The target is a type II toxin-antitoxin system RelE/ParE family toxin from Chitinophagaceae: MFQDSPQNARKVRDDIIALTRKLPSNPGKYAPDKYKENNDGSYRAFEKHKYRIVYRILENEIRILRVRHTKMEPLPY

The starting binder is a 115-residue nanobody: QVQLQESGGGLVQAGGSLRLSCAASGSISSIQMRTWYRQAPGKQREWVATMFTRGFTSYASSVEGRFTLSRDNAKNTVYLQMNSLKPEDTAVYYCNLKRRGVKYWGQGTQVTVSS

The site combines target strand residues, including Arg44 and Ile57, with loops carrying Pro27, Gly28, Asp40 to Ser42, and Glu59. The binder's Trp47, Phe52 and Phe56 supply the packing. Its Trp47 and Thr50 hydrogen-bond to the backbone of target Asp40, while its Lys98 pairs with that residue's charge.

Nothing here is measured in a lab: the structures and the effects are all computed predictions. Numbering runs sequentially along each chain rather than by an antibody scheme. Mutations are always in the binder, and each design is built on and compared with the baseline, the best design so far. Mutations carry forward only when the baseline changes.

## Design 1: CDR2 and CDR3

Thr53→Ile + Arg54→Pro + Lys98→Arg + Arg100→Gln weakens predicted binding. The mutations alter the salt bridge to target Asp40 and remove the arginine that hydrogen-bonds to the backbone of target Pro24. Proline may also strain CDR2, but there is no reliable model of the complex to check.

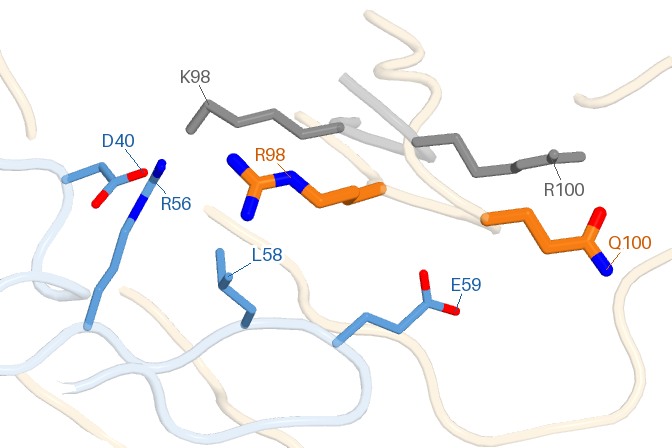
Lys98→Arg and Arg100→Gln near target Asp40 and Glu59, with old side chains gray, new ones orange and target residues blue. The close-ups each come from a single predicted structure, whose polar contacts are dashed; a bond that most other predictions lack is treated as absent in the text.

## Design 2: along CDR2

With Thr53→Ala + Arg54→Ile + Phe56→Tyr, predicted affinity decreases sharply. Isoleucine cannot reproduce arginine's hydrogen bond, and tyrosine adds a hydroxyl to a ring lying against target Pro27, Gly28 and Ile57. Either could matter, though the binder's placement is uncertain.

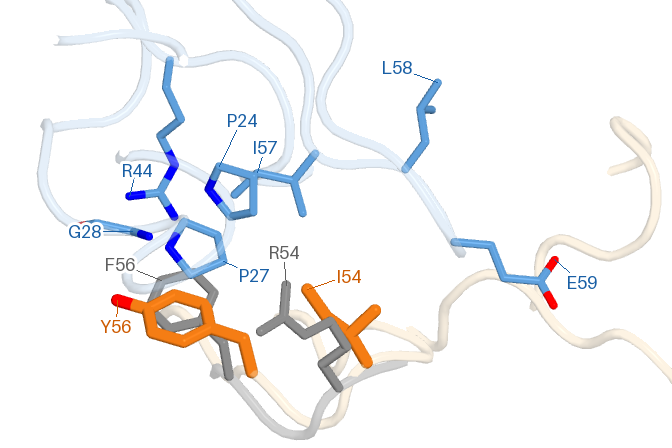
Phe56→Tyr and Arg54→Ile beside target Pro24, Pro27, Gly28 and Ile57.

## Design 3: positions 32 and 56

Gln32→Lys + Phe56→Gly is expected to give a much weaker binder. Binder Gln32 hydrogen-bonds to target Glu59 in the baseline, and no trustworthy structure shows whether lysine takes over. Glycine removes the whole ring at 56, plausibly costing packing and loosening the loop.

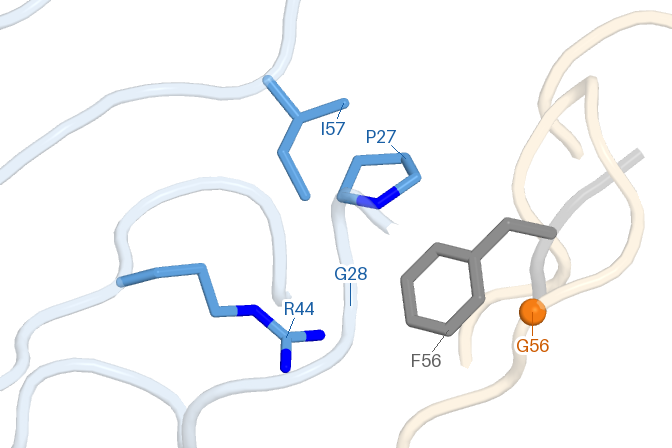
Phe56→Gly with target Pro27, Gly28, Arg44 and Ile57.

## Design 4: two lysines in CDR2

Thr53→Ile + Arg54→Lys + Ser58→Lys + Arg99→Tyr makes predicted binding far weaker. Binder Ser58 hydrogen-bonds to target Arg44, so lysine here could bring two positive charges together. That is an inference, since the new contacts cannot be modelled reliably.

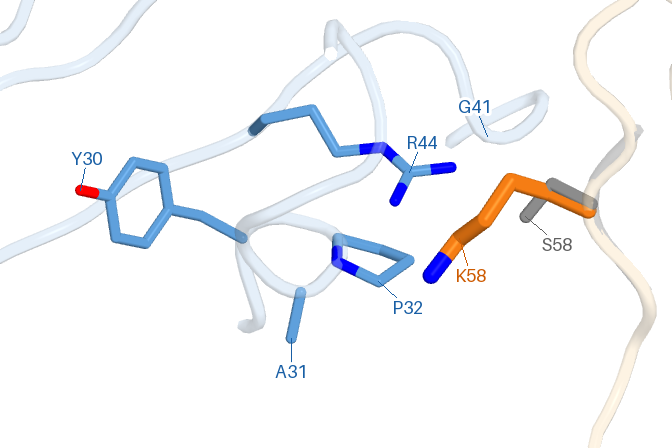
Ser58→Lys, laid onto the baseline pose, near target Pro32, Gly41 and Arg44.

## Design 5: positions 33 and 58

With Met33→Arg + Ser58→Leu, predicted affinity increases, and this becomes the baseline. Where methionine only grazes target Asp40, binder Arg33 forms a salt bridge, despite the nearby positive charge of target Arg56. Position 58 trades its bond to target Arg44 for hydrophobic packing against target Ile57.

The binder also shifts. Its Thr35 meets target Asp40, its Tyr37 bonds to the backbone of target Asn38, and its Phe52 leaves target Gly41 and Ser42 for target Leu58. The bond to target Pro24 goes. Either mutation, or both, could drive the gain.

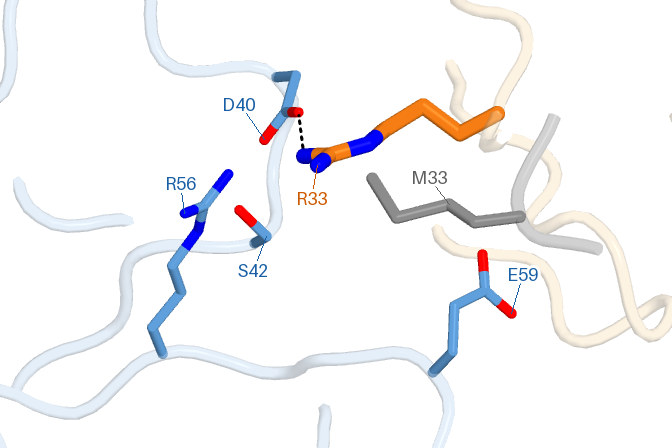
Met33→Arg among target Asp40, Ser42, Arg56 and Glu59.

## Design 6: the start of CDR2

Thr50→Arg + Phe52→Asn greatly decreases predicted affinity. No dependable complex emerges, but arginine is probably too long to copy threonine's bond to the backbone of target Asp40. Asparagine also offers little nonpolar surface to target Ile57 and Leu58.

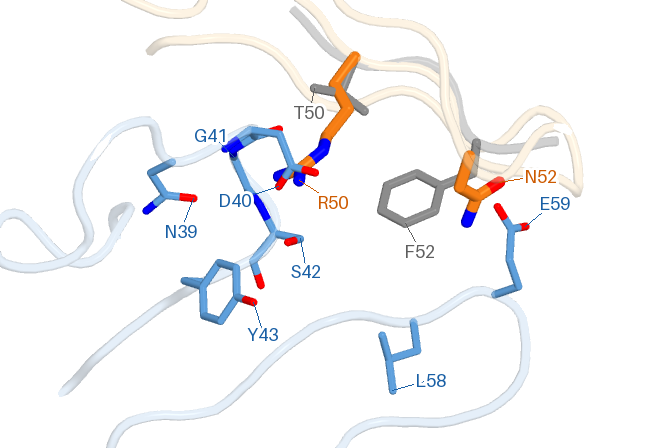
Phe52→Asn and Thr50→Arg, laid onto the baseline pose, near target Asp40, Ser42, Leu58 and Glu59.

## Design 7: two threonines

For Thr35→Met + Thr53→Ile, predicted binding is weaker. Methionine still rests against target Asp40, but position 53 loses its backbone hydrogen bond to target Glu59, and binder Tyr37 loses its bond to target Asn38. The larger side chains may nudge these partners out of alignment.

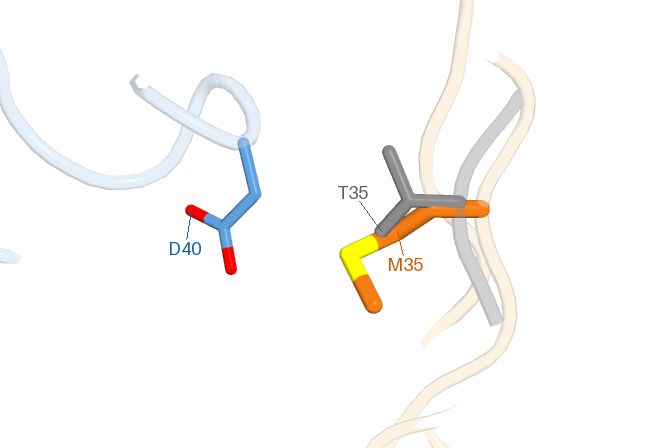
Thr35→Met next to target Asp40.

## Design 8: one mutation in each CDR

Ile31→Leu + Arg54→Asn + Arg99→Gln is expected to give a stronger binder, and all three join the baseline. Position 54 exchanges a hydrogen bond to target Asn60 for one to the backbone of target Glu59, which a short amide may reach more neatly.

Binder Thr53 and Asn54 now lean on target Glu59, and binder Phe52 regains target Ser42, while binder Phe56 eases away from target Pro27 and Ile57. Positions 31 and 99 make no lasting contact, although they could contribute indirectly.

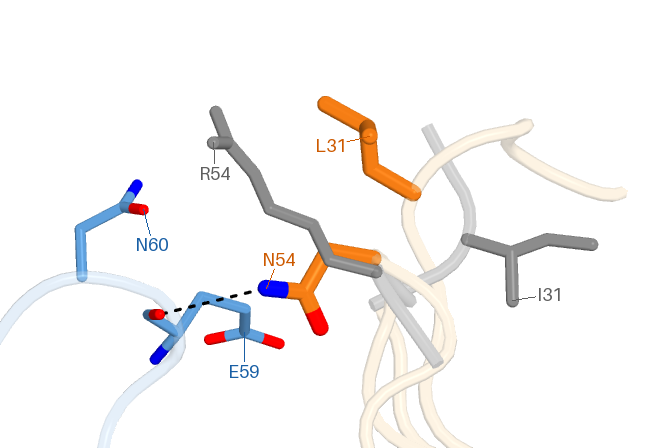
Arg54→Asn and Ile31→Leu with target Glu59 and Asn60.

## Design 9: late CDR2 and CDR3

With Phe56→Leu + Thr57→Lys + Arg100→Tyr + Lys103→His, predicted affinity decreases. Leucine picks up target Pro27, and the other new side chains stay clear of the target. Elsewhere, the bond to target Asn38, the packing against target Ser42 and binder Thr53's backbone bond to target Glu59 disappear, suggesting an indirect cost.

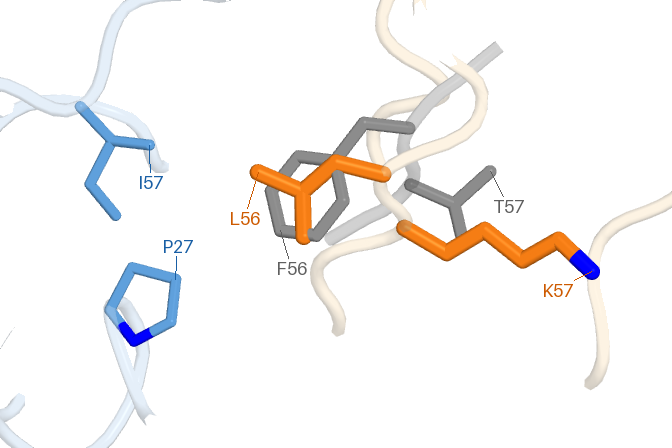
Phe56→Leu and Thr57→Lys with target Pro27 and Ile57.

## Design 10: positions 52 and 103

Phe52→Leu + Lys103→His leaves predicted binding about the same, so the baseline stands. Leucine keeps target Glu59 but gives up target Ser42, Ile57 and Leu58, and histidine makes no stable contact. New packing of binder Thr50 against target Asp40, and of binder Leu58 against target Ser42, may compensate.

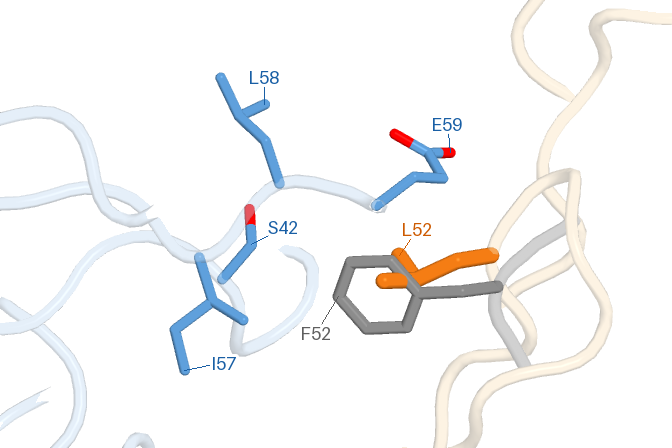
Phe52→Leu facing target Ser42, Ile57, Leu58 and Glu59.

## Design 11: CDR2 and position 103

With Phe52→Trp + Thr53→Ser + Phe56→Leu + Lys103→Glu, predicted binding is stronger, making this the new baseline. Tryptophan keeps phenylalanine's contacts, extends to target Gly41 and hydrogen-bonds to the backbone of target Ile57. Its indole offers both a broader face and an NH donor.

Serine preserves threonine's bonds to target Glu59, binder Leu56 meets target Pro27, and binder Leu58 moves from target Ile57 to Gly28. Binder Glu103 has no regular partner. Tryptophan is an attractive explanation, but it is not tested alone.

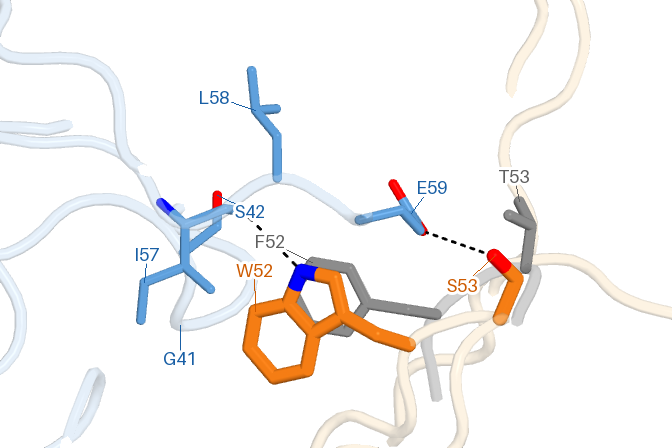
Phe52→Trp and Thr53→Ser against target Gly41, Ser42, Ile57, Leu58 and Glu59.

## Design 12: CDR1 and position 52

Ile28→Val + Leu31→Asn + Gln32→Ser + Trp52→Phe decreases predicted affinity. The three CDR1 positions are off the interface before and after. Phenylalanine loses target Gly41 and the backbone bond to target Ile57, which supports a role for the indole without isolating it.

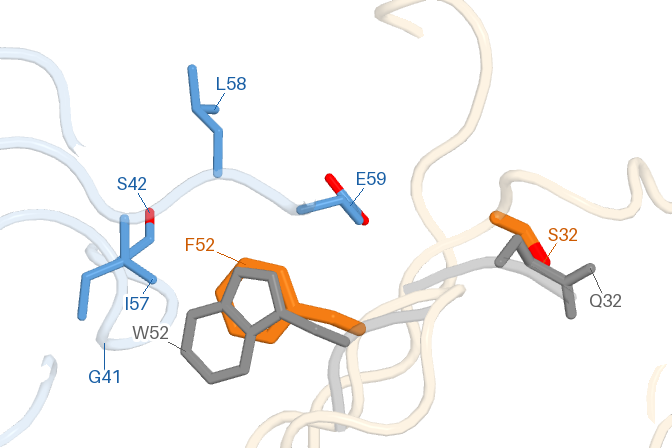
Trp52→Phe and Gln32→Ser with target Gly41, Ser42, Ile57 and Glu59.

## Design 13: positions 28, 57 and 100

After Ile28→Val + Thr57→Lys + Arg100→Asp, predicted affinity is essentially unchanged, and the baseline stays. None of these positions holds a target contact, which may be why even a charge reversal is tolerated. Binder Tyr37 gains packing against target Asn39 without evident benefit.

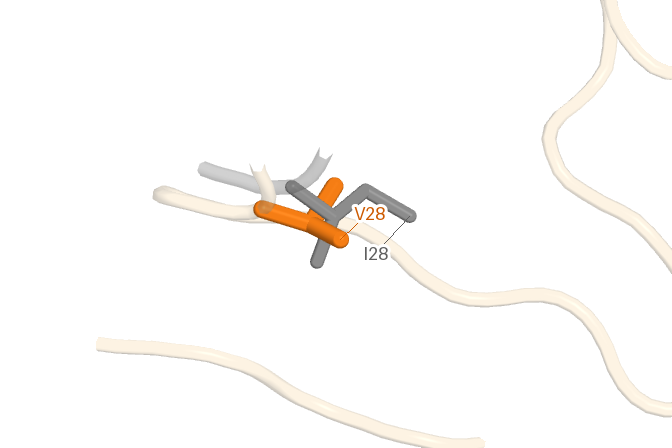
Ile28→Val, with no target residue close enough to draw.

## Design 14: position 33 and CDR2

Arg33→Gln + Trp52→Phe + Leu56→Gln + Leu58→Phe is expected to produce a far weaker binder. In the baseline, binder Arg33 now forms salt bridges with both target Asp40 and Glu59, whereas neutral glutamine only hydrogen-bonds to the former. The indole's bond goes too, and position 56 scarcely reaches target Pro27. Binder Phe58 covers target Pro27, Gly28 and Ile57, apparently without making up the loss.

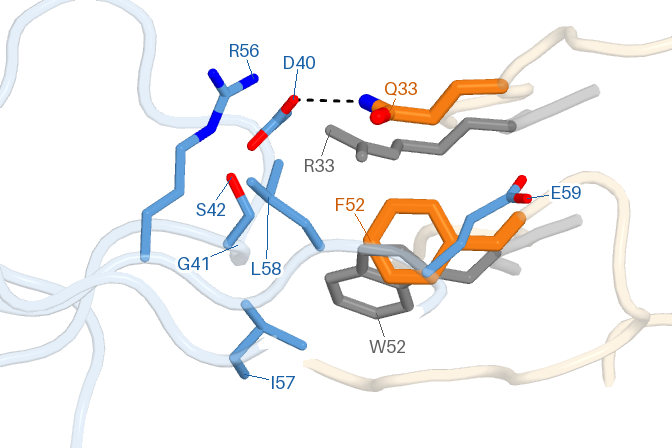
Trp52→Phe and Arg33→Gln near target Asp40, Arg56, Ile57 and Glu59.

## Design 15: position 35 and CDR2

With Thr35→Arg + Ser53→Lys + Asn54→Ile + Leu58→Tyr, predicted affinity decreases steeply, and the binder cannot be placed with confidence. Positive charges near target Asp40 and Glu59 look appealing, but long side chains may not fit where threonine and serine sit. Isoleucine also lacks asparagine's hydrogen-bonding amide.

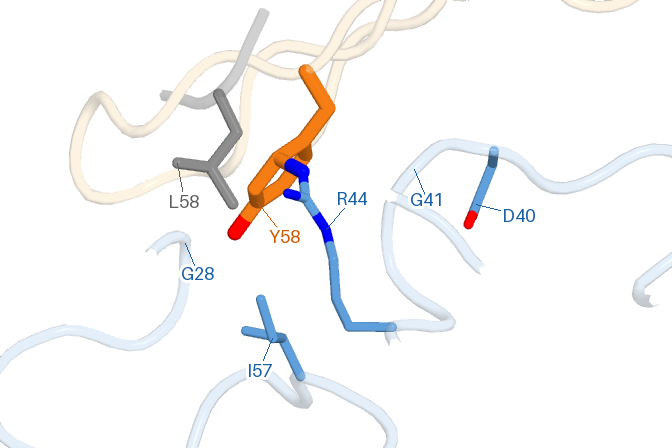
Leu58→Tyr among target Gly28, Gly41, Arg44 and Ile57.

## Design 16: position 28 and CDR2

Ile28→Val + Trp52→Phe + Asn54→Arg + Leu58→Ala makes predicted binding much weaker. The bonds from positions 52 and 54 to the backbones of target Ile57 and Glu59 vanish, and alanine falls short of target Gly28. Binder Arg45, in the framework, also loses a hydrogen bond to target Asn38. These losses probably add up.

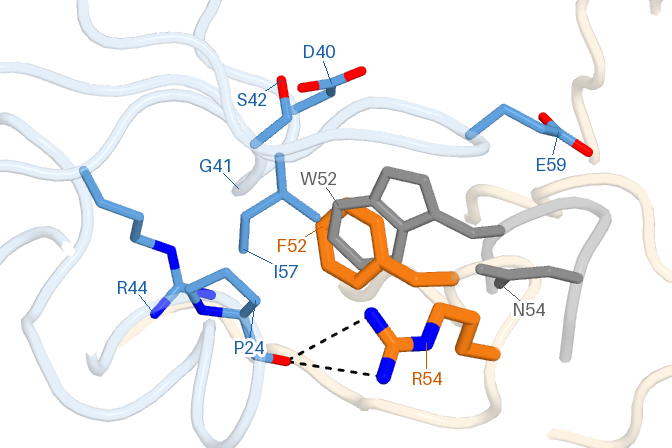
Trp52→Phe and Asn54→Arg with target Gly41, Ser42, Ile57 and Glu59.

## Design 17: charges and rings

For Arg33→Trp + Ser53→Glu + Leu56→Arg + Leu58→Phe, the decrease in predicted affinity is large. With no credible new structure, the explanation rests on chemistry. Tryptophan cannot form arginine's salt bridges, and glutamate at 53 would put a negative charge beside target Glu59.

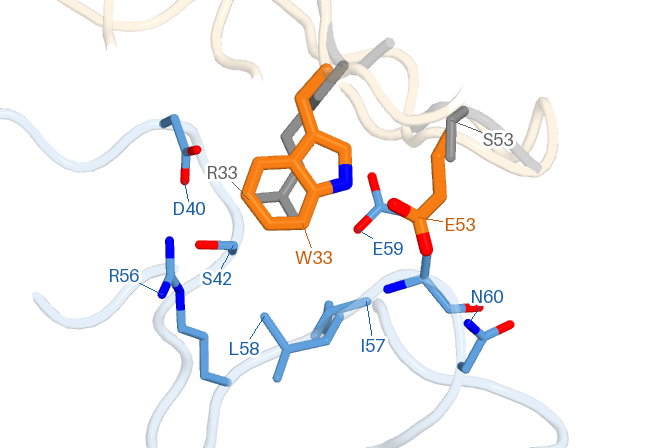
Arg33→Trp and Ser53→Glu, laid onto the baseline pose, near target Asp40, Arg56 and Glu59.

## Design 18: positions 28 and 57

Ile28→Val + Thr57→Lys makes no appreciable difference to predicted binding, and neither is kept. Both positions remain off the interface. Comparison with design 13 suggests that Arg100→Asp also matters little.

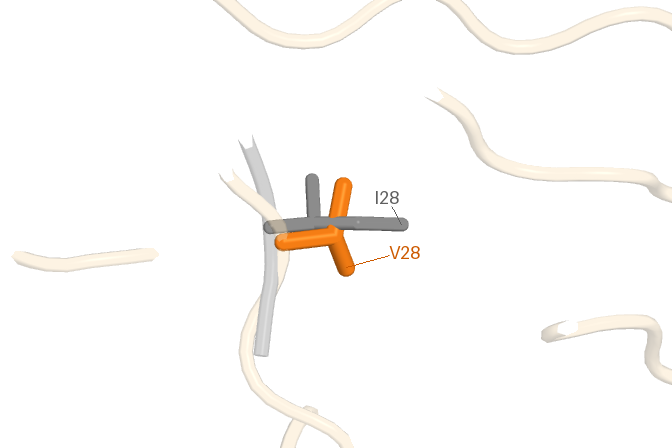
Ile28→Val, with no target residue within drawing range.

## Design 19: positions 35, 52, 54 and 58

Thr35→Phe + Trp52→Lys + Asn54→His + Leu58→Tyr is expected to yield a much weaker binder. Lysine lacks the indole's flat surface, and the rings at 35 and 58 may crowd target Asp40 and Gly28. The modelled complex is too uncertain to confirm either explanation.

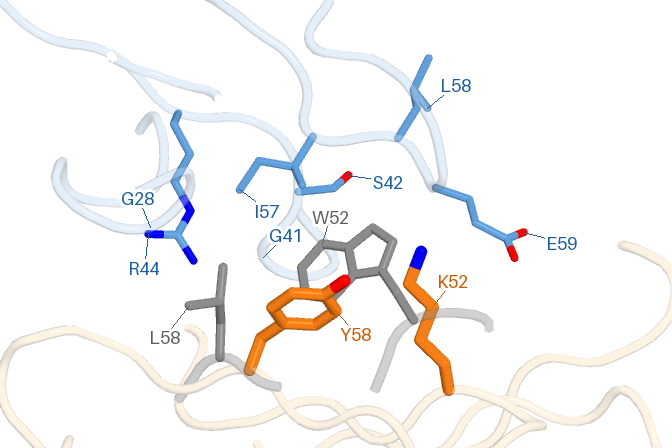
Trp52→Lys and Leu58→Tyr near target Gly28, Ser42, Ile57 and Glu59.

## The resulting binder

The best overall is design 11, which also carries the mutations of designs 5 and 8. Its complex is modelled with confidence, and its predicted binding is far stronger than the starting nanobody's.

Its sequence is: QVQLQESGGGLVQAGGSLRLSCAASGSISSLQRRTWYRQAPGKQREWVATMWSNGLTLYASSVEGRFTLSRDNAKNTVYLQMNSLKPEDTAVYYCNLKQRGVEYWGQGTQVTVSS

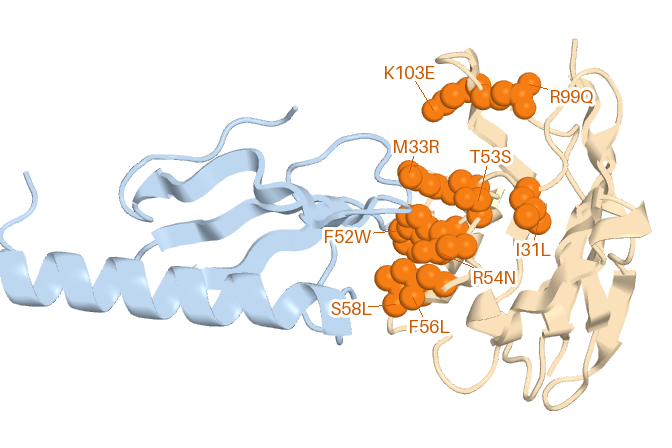
The whole final complex, with the target pale blue, the binder pale orange and the side chains that differ from the start as orange spheres.

## What this target wants

The predictions favor a binder that engages both acidic target residues, Asp40 and Glu59, with arginine at binder position 33 bridging them. Binder Thr35, Tyr37, Trp47 and Thr50 surround the aspartate, and the small polar Ser53 and Asn54 hydrogen-bond to the glutamate. Binder Arg45 adds a bond to target Asn38.

For packing, they favor tryptophan at binder position 52, covering target Gly41, Ser42 and Ile57 to Glu59 while bonding to the strand's backbone. Leucines at binder positions 56 and 58 supply moderate nonpolar bulk against target Pro27 and Gly28. These preferences come from grouped mutations, so their individual weights are uncertain.

The predictions disfavor combinations that remove the positive charge at binder position 33, put asparagine or lysine at 52, or place larger side chains at 35, 50 or 53, even when the added charge complements the target. Binder positions 28, 57 and 100 appear to tolerate some change, with no predicted gain.